The target was a DUF6933 domain-containing protein from Vibrionaceae.

Target sequence: MYQLRCTKKVQDAFGLKPSDLAEAQDENFVIGNWYVNLFTVERRKCLVFMEEQTLMSFVLIGLRKEHIKDIGVIFKKGVLQLLELEGFPDDIIAAFERAPEKVLFTKTESRKLLGNMTDVLNGYEHYIYCDGGLQNCDLSDVTLRVNRTPQRNLGWDYPIDALNKLLGSAT

Starting binder: EDVVLWSRRFGDTTVVWYFANDDTFLVEVESRDEGELLVVTLTIPLSSPYSSYRAVRREAEALAREFERRRRR

Predicted complex (target, then binder):
């Protein structure tokens, strides 16, 4: 089951009460735990999703409170298309498709990962702005570039390199 | 009101994925030709498996490449 570790901004934006938050669980499958934060681009509320081990990320633009009932399906489509964008083979993508679409909402637990997510978020803002804003940018290209940004918490490796090592070692 | 999951640009043609209010995904192929905006919309149910979602996305991208090919003539 996927865990979405939501910042307070995300909890407020989705109307999540303390009773809607589960206790954080240790992972039962690879790339199952993601940090989620809210930011605004051109007056649109956006979510960044960052996987806690590899720091792989993607964004969704324009999410609002009414989307929470479908967030599991929307998020899972985001993960699967990220894997396809990065060129993972169909058997890997199929394995992740078999994961349940139900998600657990949890609190964030690491100040280090929260700081890292802020840096990743700033990268998305920067590239979207440089590419001419939401209307003119290529989100596939922005996402590829953010996931090829050296991360101090990975020993200055790229998130995509960390993901390849993680999924390669699982085979 | 729509949620953008993905976008890709092929010259002056864009492919944009939306989650719509009616529990569907929309894929819009938007091309501008001499001031005219051409929009082709493909839809797929929210519950569709990823293989169907991917097929629709690949169809939209192929259409975008075709629009760019015709523009360059």
């Amino acid at each position: 089951m996927y865990q979405l570790r939501c910042t307070k901004k995300v909890q407020d934006a989705f109307g999540l009460k303390p009773s809607d938050l589960a206790e954080a669980q240790d992972e039962n499958f690879v790339i199952g735990n993601w940090y989620v934060n809210l930011f605004t681009v051109e007056r649109r509320k956006c979510l960044v999703f960052m996987e806690e081990q590899t720091l792989m990320s993607f964004v969704l633009i324009g999410l609002r409170k009414e989307h929470i009932k479908d967030i599991g399906v929307i998020f899972k489509k985001g993960v699967l298309q990220l894997l396809e964008l990065e060129g993972f083979p169909d058997d890997i993508i199929a394995a992740f498709e078999r994961a349940p679409e139900k998600v657990l909402f949890t609190k964030t637990e690491s100040r280090k990962l929260l700081g890292n997510m802020t840096d990743v978020l700033n990268g998305y803002e920067h590239y979207i702005y440089c590419d001419g804003g939401l209307q003119n940018c290529d989100l596939s290209d922005v996402t590829l570039r953010v996931n090829r940004t050296p991360q101090r918490n990975l020993g200055w490796d790229y998130p995509i390199d960390a993901l390849n090592k993680l999924l390669g070692s699982a085979t | 009101e729509d949620v953008v999951l993905w976008s890709r640009r092929f010259g002056d043609t864009t492919v944009v994925w939306y989650f719509a209010n009616d529990d569907t995904f929309l894929v819009e192929v938007e091309s501008r030709d001499e001031g005219e905006l051409l929009v082709v919309t493909l839809t797929i149910p929210l519950s569709s498996p990823y293989s169907s979602y991917r097929a629709v996305r690949r169809e939209a991208e192929a259409l975008a490449r075709e629009f760019e090919r015709r523009r360059r003539r």

All structures and effects described here were predicted by computer, and none was confirmed by experiment.

## Variant 1: L5Y, R57L

With L5Y and R57L, the binder's predicted association with the target was disfavored relative to the starting design, which remained the incumbent. In the binder's first strand, Y5 kept leucine's packing against target L60 and I74 and added K77 and G78. In its helix, however, L57 could not reproduce arginine's hydrogen bond to target Q81 or salt bridge with E84. Either substitution could have been responsible.

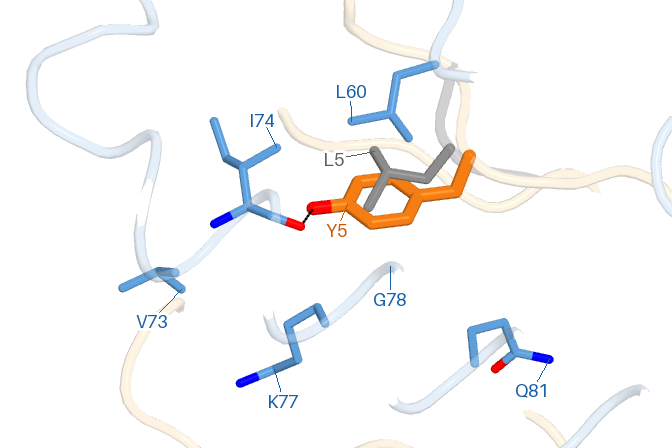
L5Y, with the old side chain gray, the new one orange, and target residues including L60, I74 and K77 blue. Dashes in these pictures mark polar contacts in a single prediction; the text counts only contacts that most of the models share.

## Variant 2: L5V, S7A, F19S

The takeaway for L5V, S7A and F19S was that predicted binding deteriorated. All three shortened side chains. V5 lost target I74, A7 lacked the hydroxyl that had bonded to the target backbone at C137 and L139, and S19, in the second strand, gave up phenylalanine's packing on target H67, D70 and I74.

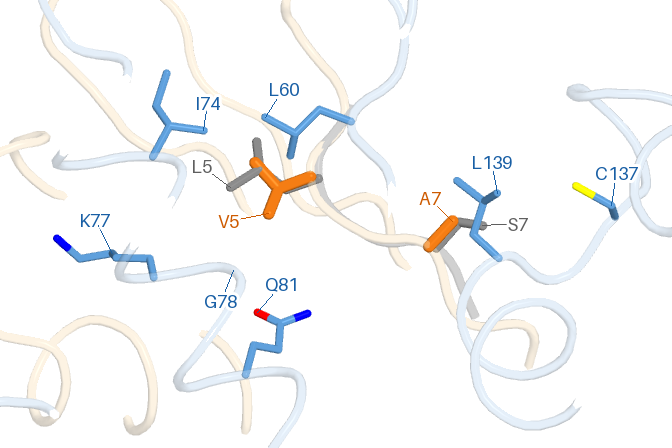
S7A and L5V near target L60, I74, C137 and L139.

## Variant 3: Y50R, R54Q

Edited by Y50R and R54Q, the binder was expected to bind about as strongly, and the incumbent stayed. In the helix, R50 traded tyrosine's packing on target L80 and Q81 for salt bridges with E84, D90 and E97, while Q54 lost arginine's bridge to D90. Relocating the positive charge along this acidic patch may have balanced the losses.

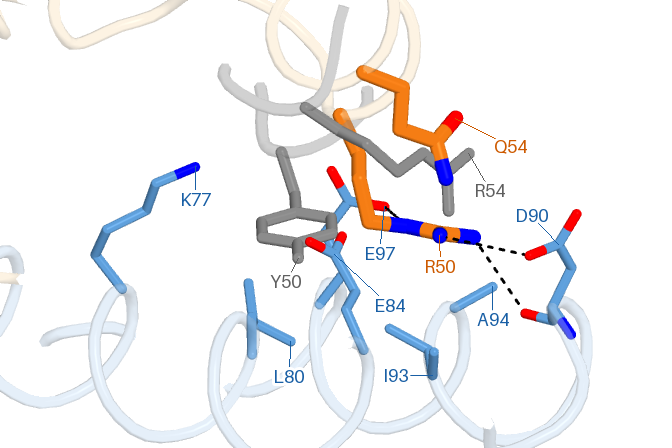
Y50R and R54Q near target E84, D90 and E97.

## Variant 4: S7D, F25L, L46M

The model indicated that S7D, F25L and L46M greatly weakened the interface. D7 put a negative charge beside target D138, a likely repulsion, and L25, in the third strand, lost phenylalanine's contact with target K77. The loop residue M46 added packing on target D70, evidently without compensating.

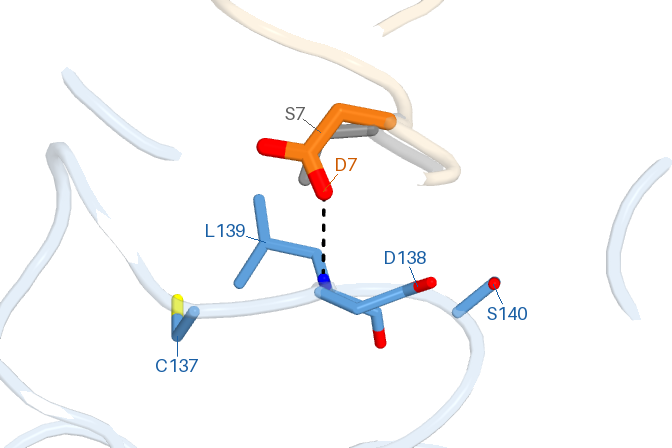
S7D beside target C137, D138, L139 and S140.

## Variant 5: L5I, Y50W

For the binder carrying L5I and Y50W, predicted association was favored, making it the new incumbent. W50 gave up tyrosine's hydrogen bond to the backbone of target L80 but covered L80, Q81, E84, I93 and E97 and extended to K77. Its larger ring plausibly buried more of this helical surface. I5 kept target L60 but lost I74.

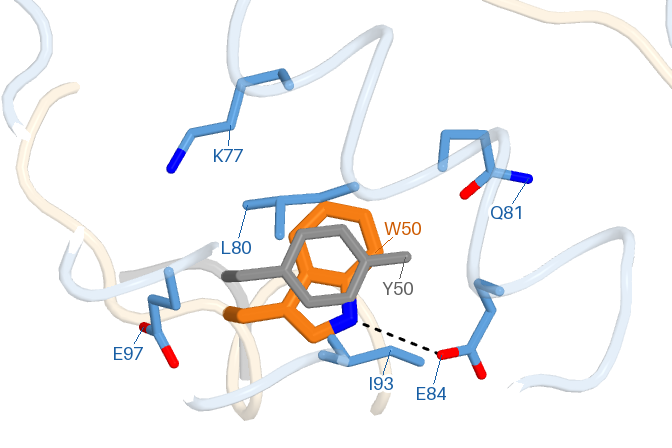
Y50W among target K77, L80, Q81, E84, I93 and E97.

## Variant 6: I5L, S52V

With I5L and S52V, predicted binding held steady, and neither was kept. L5 touched target K77 as well as L60, while binder position 52 had no lasting contact before or after. Leucine and isoleucine thus looked interchangeable, suggesting, without isolating it, that W50 drove the previous gain.

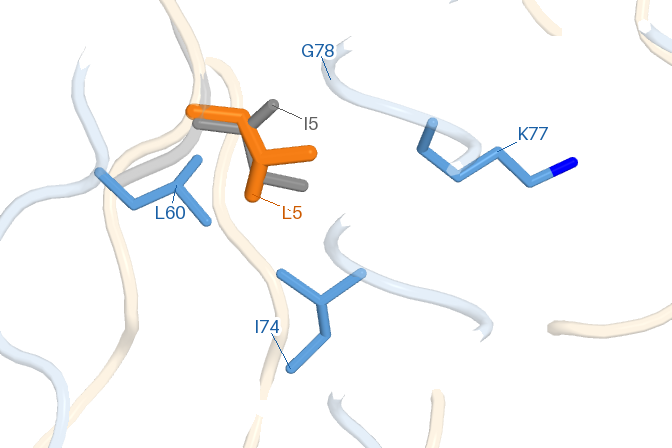
I5L near target L60, I74 and K77.

## Variant 7: E1Y, D23Y

After E1Y and D23Y, the binder was predicted to bind just as strongly, so the incumbent stood. Y1 exchanged packing on target R64 for a backbone hydrogen bond to R44. In a binder loop, Y23 removed both a salt bridge with target K69 and a like-charge approach to D70, effects that may have cancelled.

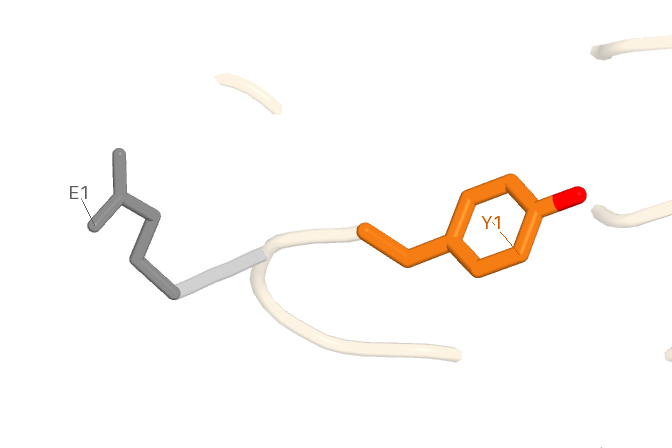
E1Y, with the old binder laid onto the new pose and no target residue close enough to draw.

## Variant 8: W6D, R73Q

In the model, W6D and R73Q strengthened the interface, and both entered the incumbent. Like tryptophan, D6 contacted target Q81 and hydrogen-bonded to S140, but it added bonds to Q81 and the S140 backbone. A compact hydrogen-bond acceptor probably suited this polar spot. The binder's terminal residue 73 made no steady contact in either form, though a contribution from it was not excluded.

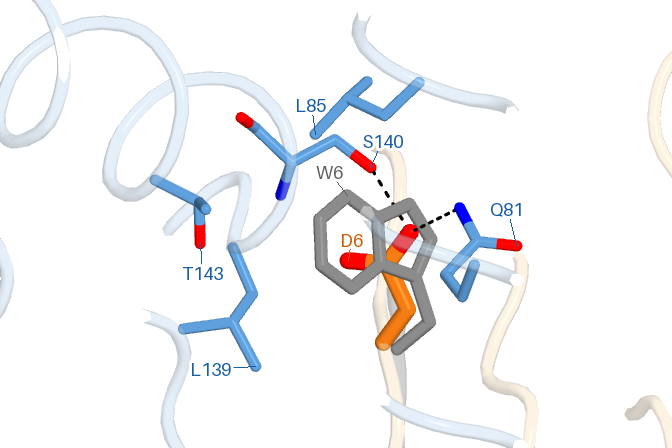
W6D near target Q81 and S140.

## Variant 9: E1D, R8K

With E1D and R8K, predicted association was on par with the incumbent, which was retained. D1 formed a salt bridge with target R64, which glutamate had only grazed. K8 lost arginine's bridge to target D138 and its packing on S140, so one ion pair may have offset the other.

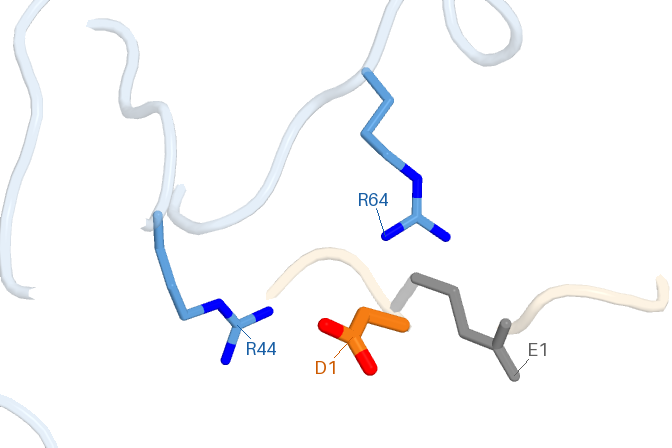
E1D near target R44 and R64.

## Variant 10: R8K, L46A, Y53F

The result for R8K, L46A and Y53F was that predicted binding improved, and all three were carried forward. K8 again lost the bridge to target D138, binder residue 46 remained marginal to the interface, and F53 rested on target K77 as tyrosine had. Elsewhere, binder D23 lost its pairing with target K69 and its proximity to D70. These contacts did not explain the gain.

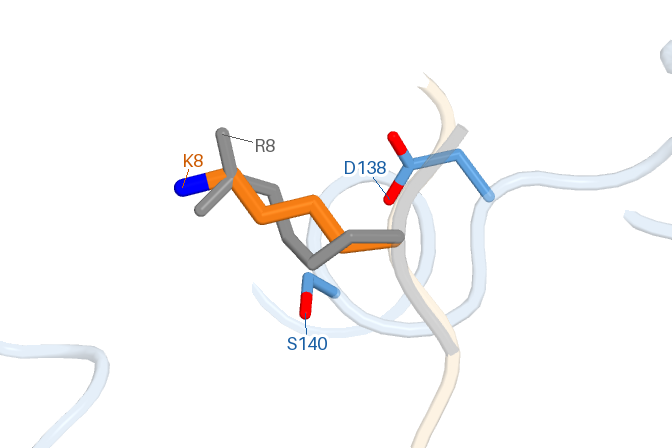
R8K near target D138 and S140.

## Variant 11: V4L, D12N

Edited by V4L and D12N, the binder was expected to bind equally well, and neither was adopted. L4 preserved valine's backbone pairing and packing with target I61 and also reached L139. Binder loop position 12 stayed out of steady contact.

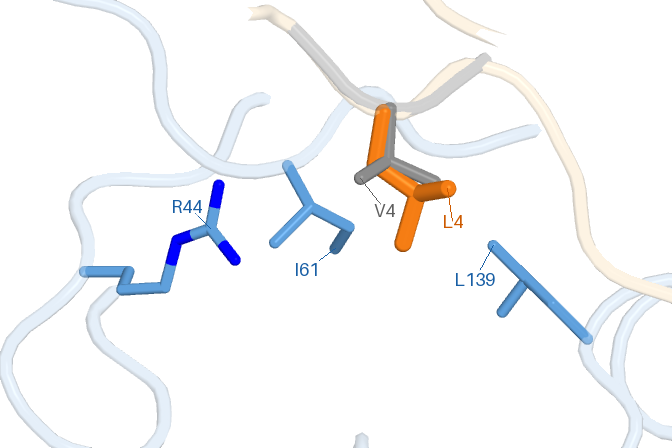
V4L near target I61 and L139.

## Variant 12: E1D, V4L

The model suggested that E1D and V4L left the interface intact, and the incumbent stayed. D1 replaced a backbone hydrogen bond to target R64 with a salt bridge, and L4 again reached target L139. Neither contact brought an evident benefit.

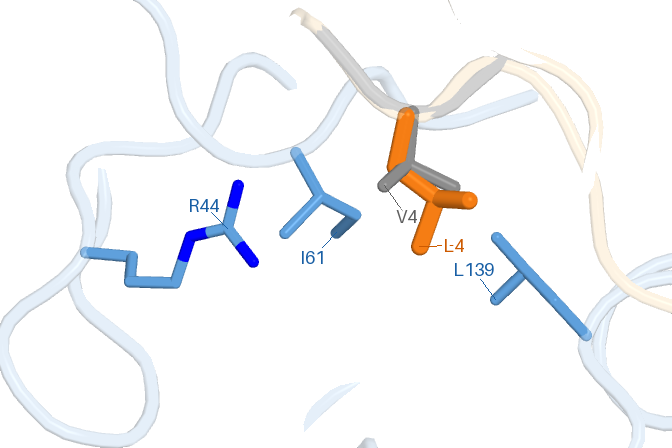
V4L beside target R44, I61 and L139.

## Variant 13: V4F, F25Q

For the binder carrying V4F and F25Q, predicted association was disfavored relative to the incumbent. F4 touched target I61 and L139, as the tolerated leucine had. Q25 kept target K77 but lost V73, making the missing phenyl ring the likelier cause, although bulk at binder position 4 could also have mattered.

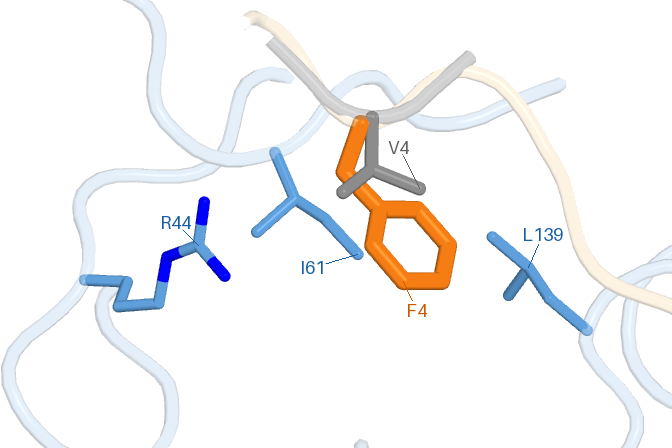
V4F near target I61 and L139.

## Variant 14: S7G, F25H

With S7G and F25H, predicted binding deteriorated. G7 retained backbone pairing with target L139 and S140 but lost serine's side-chain bond to the L139 backbone, and glycine generally destabilizes strands. H25, like glutamine, lost target V73, consistent with that site preferring a large nonpolar ring.

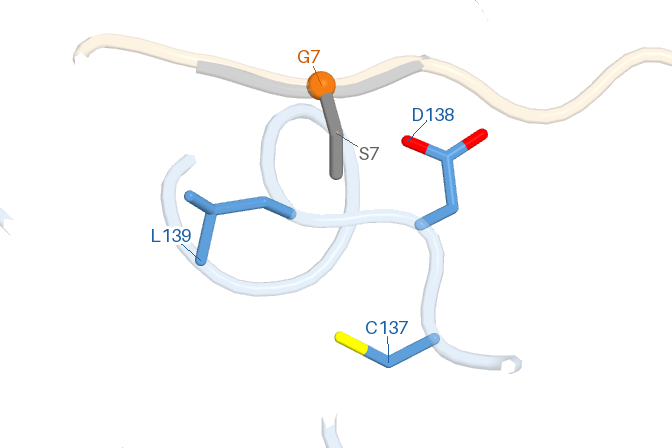
S7G beside target C137, D138 and L139.

## Variant 15: V4A, R9K

After V4A and R9K, the binder was predicted to bind about as strongly, and the incumbent remained. Even A4 maintained the contacts with target I61, suggesting that the backbone mattered most there. K9 lost arginine's bond to the side chain of target N136 but still bonded to its backbone and lay against N136 and D138.

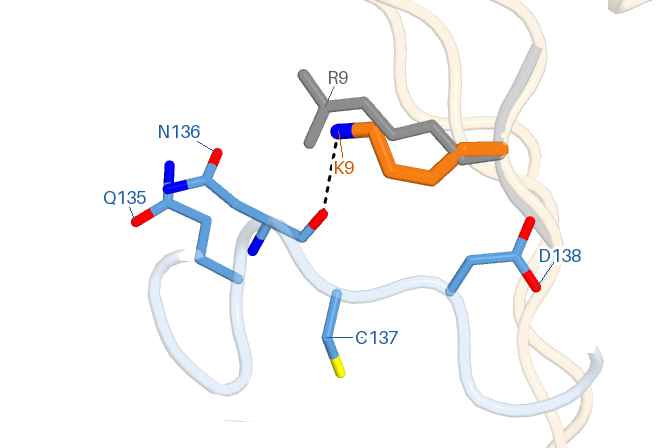
R9K near target N136, C137 and D138.

## Variant 16: V3I, V4Y, I5Q

According to the model, V3I, V4Y and I5Q weakened the interface substantially. I3 added target L60 to valine's contacts, and Y4 still paired with I61. Q5 lost target K77 and set a polar amide against hydrophobic L60, a plausible penalty. Binder W17 and F25 also lost packing, hinting at a wider disturbance.

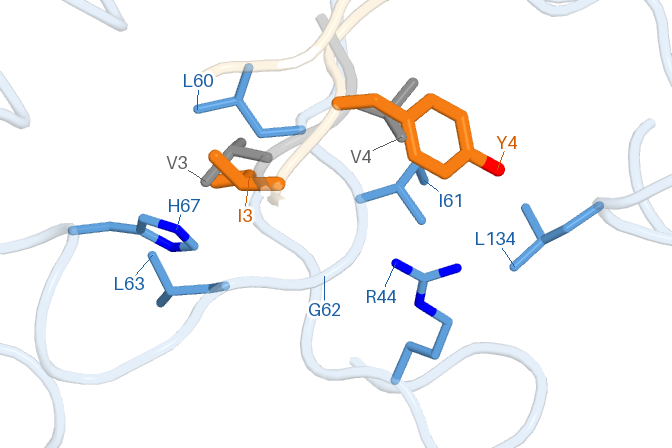
V3I and V4Y near target L60, I61, L63 and H67.

## Variant 17: D6V, S7Y, F25Y

With D6V, S7Y and F25Y, predicted association was strongly disfavored relative to the incumbent. No reliable pose emerged, so the new contacts were unknown. V6 could not have made aspartate's side-chain bonds to target Q81 and S140, and tyrosine may have been too large for serine's place beside target L139.

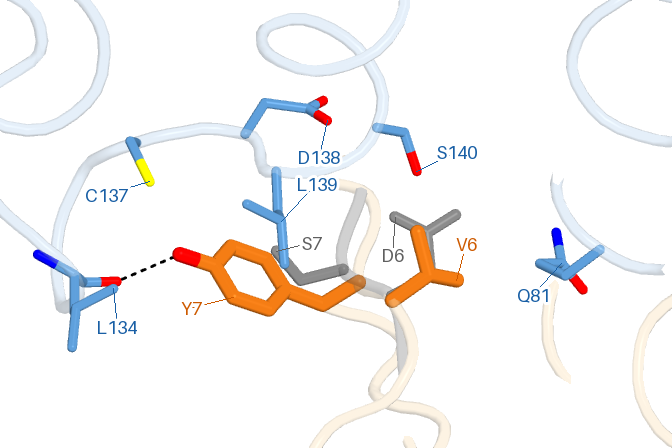
S7Y and D6V near target Q81, L139 and S140.

## Variant 18: I5R, R54K

For I5R and R54K, predicted binding deteriorated sharply, again without a trustworthy pose. Isoleucine had packed on target L60 and K77, where arginine might have buried a charge near another positive one. Whether K54 could keep arginine's bridges to target E84 and D90 was unresolved.

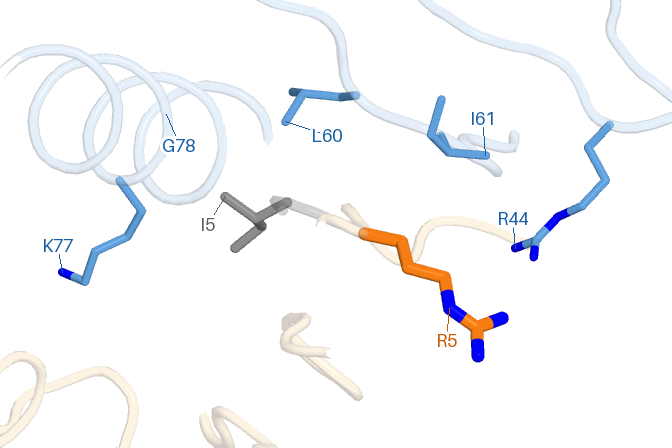
I5R laid onto the earlier design's pose, near target L60 and K77.

## What the predictions favored

The best design was variant 10, carrying L5I, W6D, R8K, L46A, Y50W, Y53F and R73Q. Its interface was confidently modelled and predicted to be far better than the starting one.

Final binder: EDVVIDSKRFGDTTVVWYFANDDTFLVEVESRDEGELLVVTLTIPASSPWSSFRAVRREAEALAREFERRRRQ

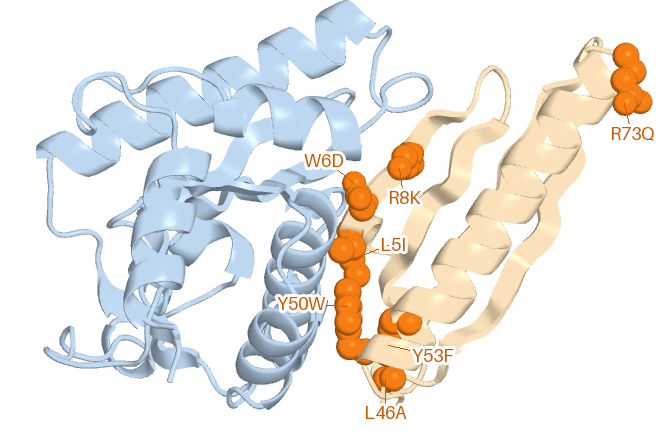
The final complex, with the target pale blue, the binder pale orange, and side chains that differ from the start as orange spheres.

Because substitutions always came in groups, these preferences were inferences. The predictions favored a first binder strand paired with the target backbone at I61, L139 and S140. Along it, they favored isoleucine or leucine at position 5 against target L60, aspartate at 6 for Q81 and S140, and serine at 7. Position 4 accepted alanine, valine or leucine, and position 9 either arginine or lysine.

Against the target's helices, the favored binder offered phenylalanine at 19 for H67, D70 and I74, phenylalanine at 25 for V73 and K77, and tryptophan at 50 across L80, Q81 and I93. Its arginines at 54 and 58 met the acidic patch around target E84, while R57 bonded to Q81.

Extra salt bridges at the binder's N-terminus brought no evident predicted gain. The changes to avoid, each seen in variants with weaker predicted binding, were aromatics at binder position 4, polar or charged residues at 5, and any tested replacement of S7, F19 or F25.